Student: How can a small protein grip a surface where exposed hydrophobic side chains lie among charged and polar ones? The target is a DUF1795 domain-containing protein from Cellvibrio: MVTDILNKLRFYLAVVSQAALLLFASATQATTVHLAPGLEITLPSSLALDVIPPQDQISSPVIAGVISGEPGYFIAANKVKTWEKNSVLWKRLESEIRKRSTDGEFTLNQRGHFVTRTNDKVWFHVYHYTTAEQSHQQVYFLLKDQRTTYWITLTMVEGVDINLTIPIAKALIRRARVI

The starting minibinder has 66 residues: MREYRYEVRKFDDMWIVHLKFDLPRTKRKLYLVFLADENATEEEIRKALERILDYFEKKLKKRRRR

A model of the two together, with the target as the first chain:
Amino acid sequence: MVTDILNKLRFYLAVVSQAALLLFASATQATTVHLAPGLEITLPSSLALDVIPPQDQISSPVIAGVISGEPGYFIAANKVKTWEKNSVLWKRLESEIRKRSTDGEFTLNQRGHFVTRTNDKVWFHVYHYTTAEQSHQQVYFLLKDQRTTYWITLTMVEGVDINLTIPIAKALIRRARVI
Amino acid sequence: MREYRYEVRKFDDMWIVHLKFDLPRTKRKLYLVFLADENATEEEIRKALERILDYFEKKLKKRRRR
Repeated sequence: MVTDILNKLRFYLAVVSQAALLLFASATQATTVHLAPGLEITLPSSLALDVIPPQDQISSPVIAGVISGEPGYFIAANKVKTWEKNSVLWKRLESEIRKRSTDGEFTLNQRGHFVTRTNDKVWFHVYHYTTAEQSHQQVYFLLKDQRTTYWITLTMVEGVDINLTIPIAKALIRRARVI
Repeated sequence: MREYRYEVRKFDDMWIVHLKFDLPRTKRKLYLVFLADENATEEEIRKALERILDYFEKKLKKRRRR
């Protein structure tokens, strides 16, 4: 009981500390990762992040966030080849979710938008749904400039609070550049 | 200890990949979602998933050595 509370508190503090370090460490040396063709993100060295390199030239690298010495969340991206307005892209994604979800049901728990440091627009949706007795919370980001669209996903290890990892993902994605 | 399940579906001009696996000895269950390039084969997707599993194994081993 006390051990459970202390572990949750340590986890909470670790996630909050990572968000705070992003805000304060913007002037530190950084590593550039090409998450998708034409999309790069500059990672601050002060965060506990690993880059899982691609298996080959077809797969993209994955950013893994480390919380309390263990992998806790993952960020990955892919380029959308054909420009399409967001409402169509969200409807297509929701169609896929309905095909997988129990009874075709899902909940859109949150949506928002922000801009990157280079003024590219980002929109995100947070979905909750179940499949085959498993609960899912998934965050999808759409990053757009005038000609290019990227999907970015944030996935969490079971037990990681999505409301703590979303600010970290937003801070990382704000560092993205379309090249 | 590579007990995992995955599902691949076409999504726009890419693949959406759902990975489910149990972490060894911890009984924690993981659900991860990844996107893959449209030209990726199922074998290439599976190899990429195994790199992610390798990453978890390395991270967990380093913790136990301490």

Tutor: It has to cover nonpolar surface while leaving polar groups with partners or water. Every structure and binding outcome here is computed, not measured. Each trial makes substitutions in the template, the best binder so far.

Student: What does A48M do in the helix?

Tutor: Predicted affinity stays about level. Methionine offers more nonpolar surface, but neither version has a reliable placement on the target.

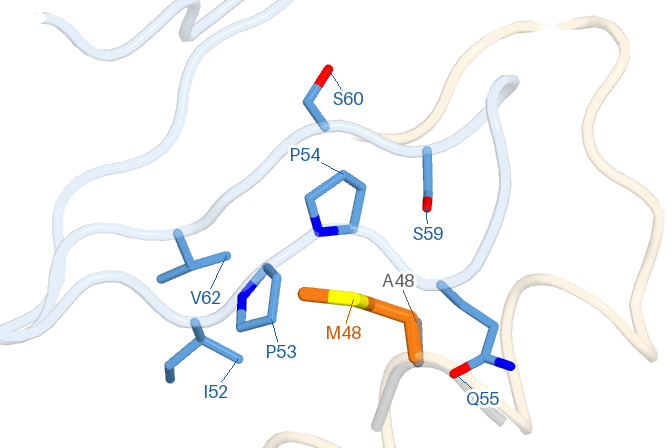
A48M, with the old side chain gray, the new one orange, and target residues including I52, P54 and Q55 blue. In every panel, a dashed line is a polar contact in that particular model; a bond that most other predictions lack is treated as absent in the text.

Student: And D37E, in a loop?

Tutor: It is predicted to leave binding much the same. The acid grows by one carbon, and the binder's position remains uncertain.

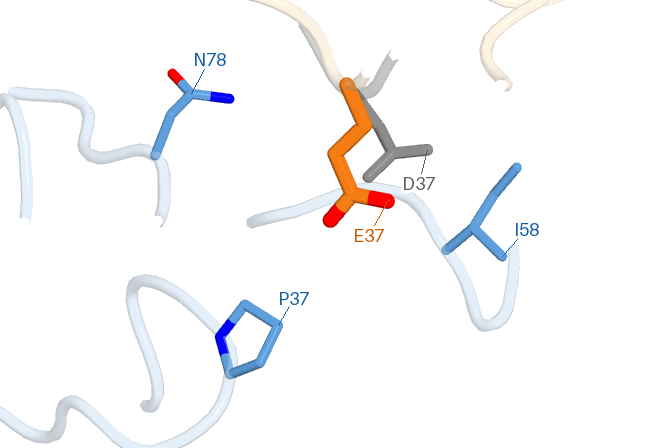
D37E with target P37, I58 and N78.

Student: What about removing a helix charge with K47Q?

Tutor: Predicted affinity hardly moves. The glutamine is modelled hydrogen-bonding to target Q55, but the starting design remains the template.

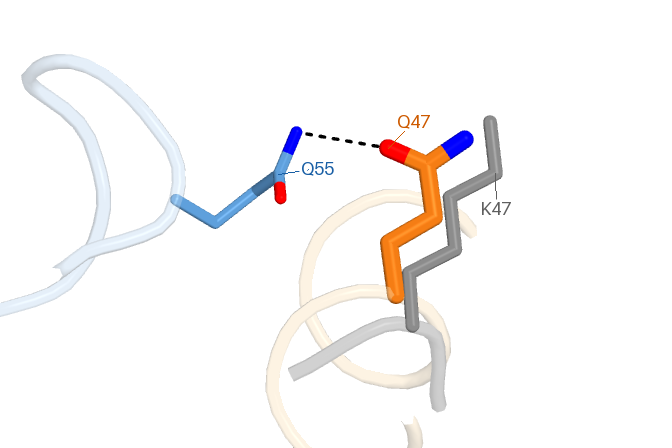
K47Q with target Q55.

Student: Does F56Y, also in the helix, matter?

Tutor: Little change in binding is predicted. With or without the added hydroxyl, no dependable arrangement emerges.

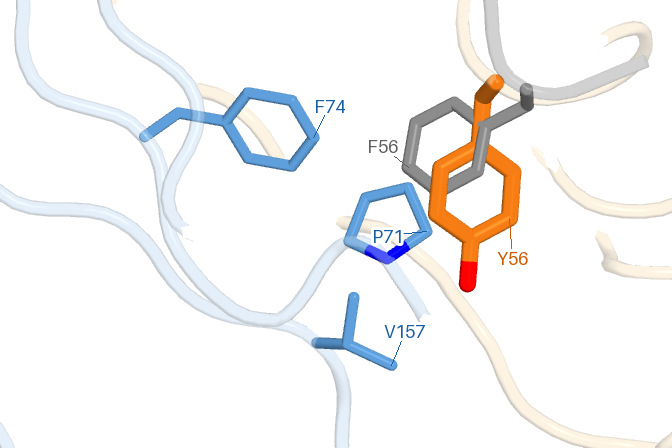
F56Y with target P71, F74 and V157.

Student: And Y55I next door?

Tutor: It is predicted to impair binding. A smaller, branched side chain replaces the ring, but neither complex is certain enough to explain the loss.

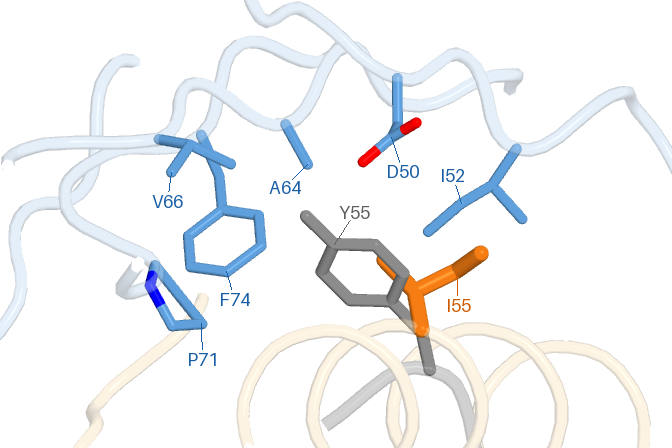
Y55I with target residues including D50, P71 and F74.

Student: What happens with L32M+N39R?

Tutor: The pair is predicted to boost binding and enters the template. The binder now has a credible placement: M32, on strand 3, rests against target F74 and T155, while loop residue R39 grazes target I58. Flexible methionine may fit there better than leucine, but neither substitution is tested alone.

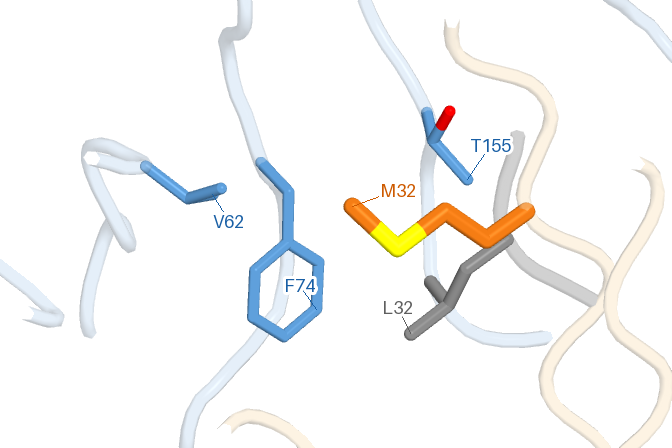
L32M with target V62, F74 and T155.

Student: How does K47R fare?

Tutor: Predicted binding is similar, so K47 stays. Either long, positive side chain lies against target Q55.

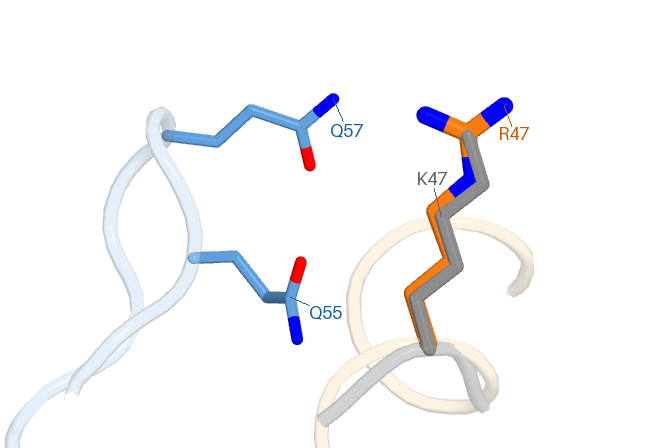
K47R with target Q55 and Q57.

Student: And R9L+R39K?

Tutor: Predicted affinity falls, and the placement becomes unreliable. In the template, R9 on strand 1 forms a salt bridge with target E96, despite target K99 nearby. Leucine cannot pair with an acid, a plausible cause, though R39K may contribute.

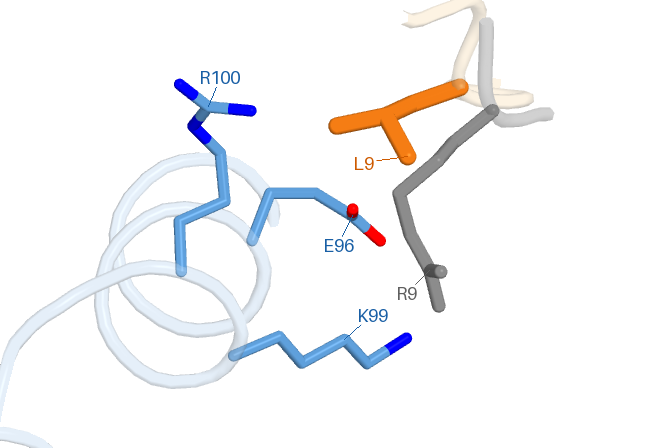
R9L with target E96, K99 and R100.

Student: What of L23M, in a loop?

Tutor: It is predicted to bind about as tightly, and is not kept. Methionine loses leucine's contact with target V157. Gains elsewhere, such as binder M32 meeting target V62, may compensate.

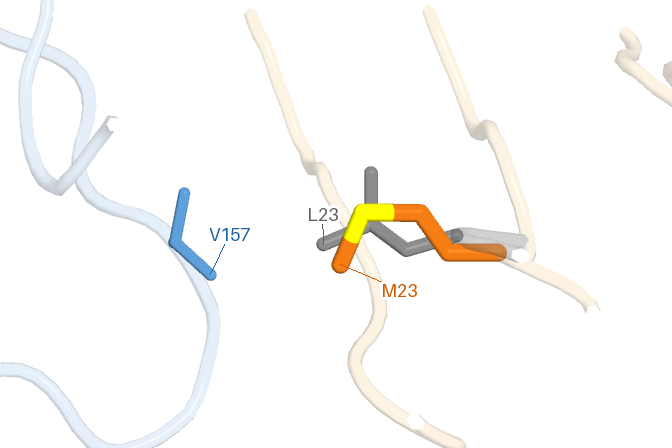
L23M with target V157.

Student: What does Y31R+E38D do?

Tutor: Predicted affinity holds roughly steady, leaving the template unchanged. On strand 3, arginine loses tyrosine's hydrogen bonds to target R100 and Y129 but still touches target H136, so those bonds seem dispensable. The shorter loop acid, D38, keeps the salt bridge to target K81.

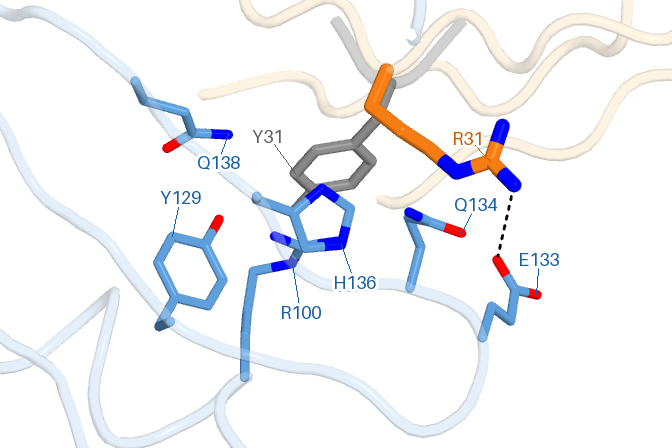
Y31R with target residues including R100, Y129 and H136.

Student: And R9I+L35V?

Tutor: This variant is predicted to bind more weakly, with no trustworthy placement. Isoleucine cannot bridge to target E96, and valine shortens a strand 3 side chain that lies against target N78 and W151. Both variants lacking R9 suffer, although neither isolates it.

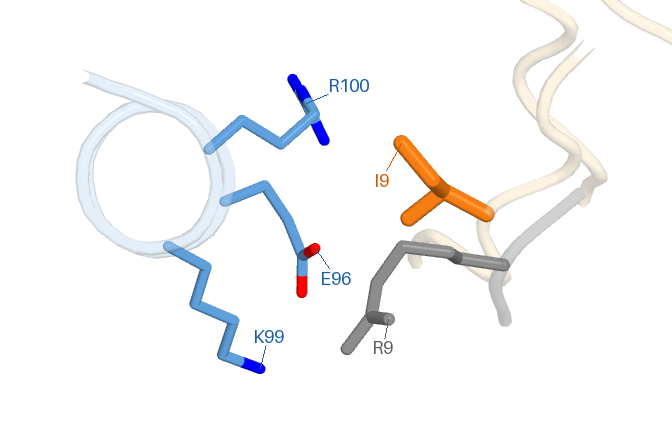
R9I with target E96, K99 and R100.

Student: What about E7N on strand 1?

Tutor: Binding is predicted to be essentially unaffected, and E7 stays. A hydrogen bond to target R100 replaces the salt bridge, suggesting that a neutral polar partner suffices. Binder K20 also gains a hydrogen bond to target T131.

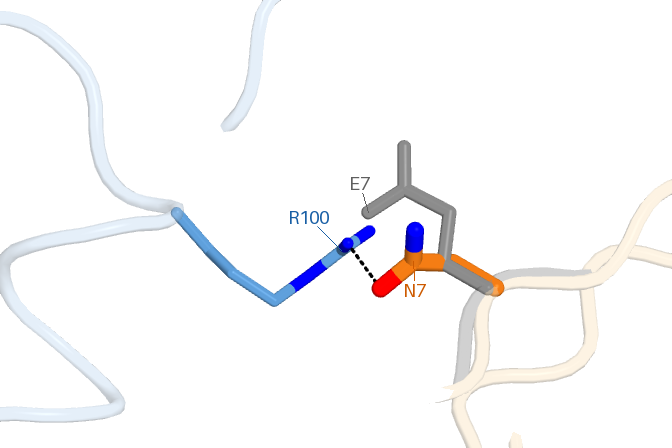
E7N with target R100.

Student: And I16V on strand 2?

Tutor: It is predicted to diminish binding. Isoleucine touches target E96; with one carbon fewer, the complex becomes uncertain. Looser packing, at the interface or within the binder, is possible, but that contact alone explains little.

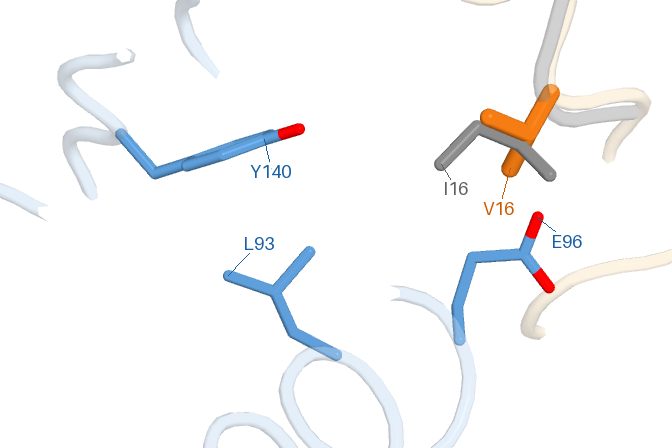
I16V with target L93, E96 and Y140.

Student: What does A48M do in the present template?

Tutor: Predicted affinity rises, and M48 is carried forward. Alanine only brushes target Q55, whereas methionine lies against both P54 and Q55 in that target loop. The same substitution was neutral earlier, so its reach probably helps only once the binder is seated.

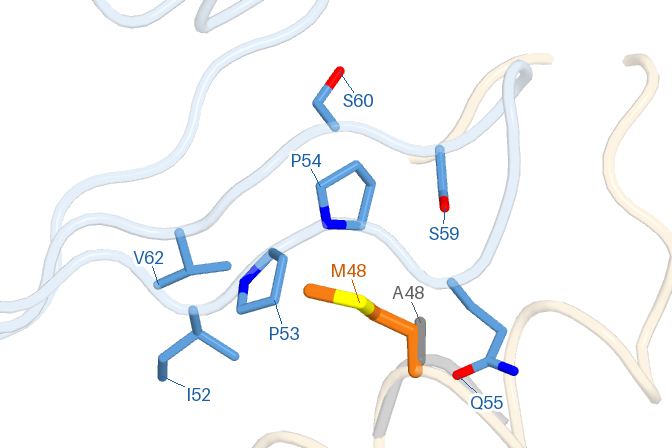
A48M with target residues including P53, P54 and Q55.

Student: How about Y55W?

Tutor: It is predicted to improve binding and joins the template. Tryptophan keeps tyrosine's hydrogen bond to target D50 and its contacts with target I52, A64, P71 and F74, while also reaching target G65 and V66. Together with Y55I, this suggests that the patch suits a broad ring with a hydrogen-bond donor.

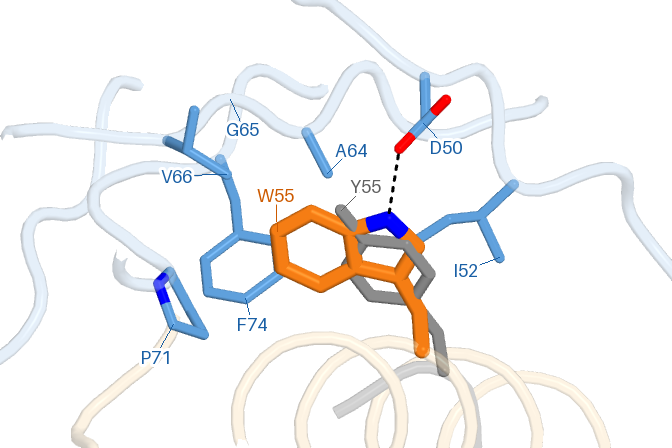
Y55W with target residues including D50, G65, V66 and F74.

Student: And R63K, near the helix's end?

Tutor: No appreciable shift in affinity is predicted, so R63 remains. Arginine hydrogen-bonds to the backbone of target S68 and touches target G69 and E70. Lysine makes no lasting contact, implying that these interactions add little.

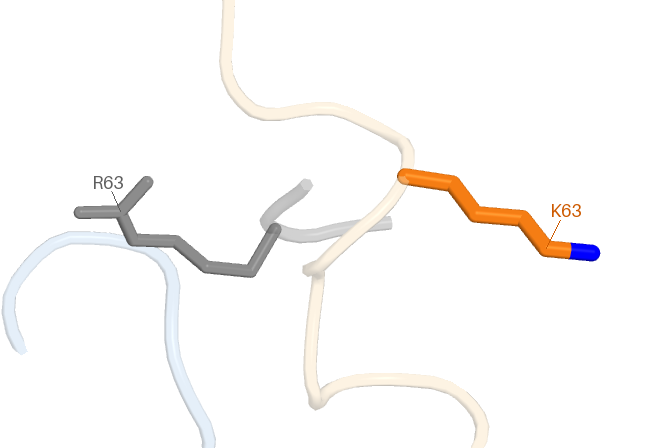
R63K, with the old binder laid onto the new pose and no target residue close enough to draw.

Student: What does F56T do?

Tutor: It is predicted to bind far more tightly and becomes the template. Phenylalanine touches target P71 and V157; threonine keeps only P71. Meanwhile, binder K29 gains a backbone-to-backbone hydrogen bond with target E158, and binder V33 meets target Y140. Removing bulk may let strand 3 settle against the target, consistent with F56Y offering nothing, though the local contacts do not explain so large a gain.

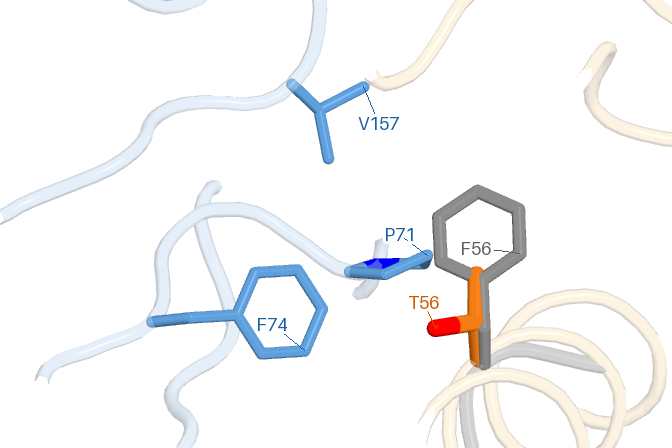
F56T with target P71, F74 and V157.

Student: Which design comes out best overall?

Tutor: The one carrying L32M+N39R+A48M+Y55W+F56T, with a confidently modelled interface and predicted binding far stronger than at the start: MREYRYEVRKFDDMWIVHLKFDLPRTKRKLYMVFLADERATEEEIRKMLERILDWTEKKLKKRRRR

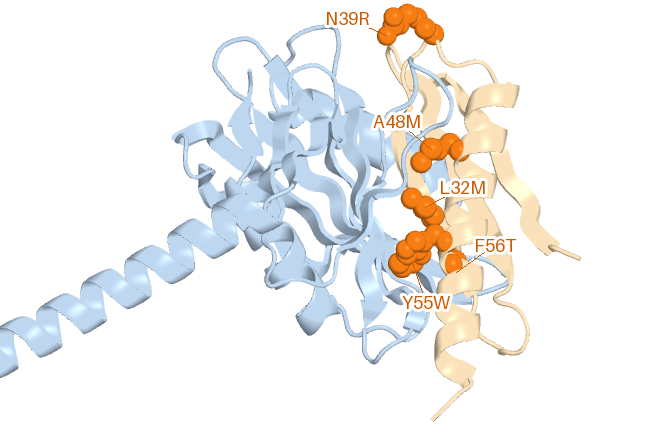
The final complex, with the target pale blue, the binder pale orange and side chains that differ from the start as orange spheres.

Student: So what does this target want from a binder?

Tutor: On the binder's helix, the predictions favor a long nonpolar side chain at 48 against the target loop around P54, a large aromatic donor at 55 for target D50 and its hydrophobic neighbours, and a small residue such as threonine at 56.

Along strand 3, they favor backbone hydrogen bonds to the target and nonpolar packing, including M32 against target F74, although M32 shares its credit with R39. On the other strands, they support keeping R9 and I16 against target E96, while position 7 accepts either an acid or an amide opposite target R100.

They argue against isoleucine at 55, a bulky ring at 56, shortening I16 and, less certainly, hydrophobic replacements for R9. Binder positions 23, 47 and 63 appear indifferent to the substitutions tried.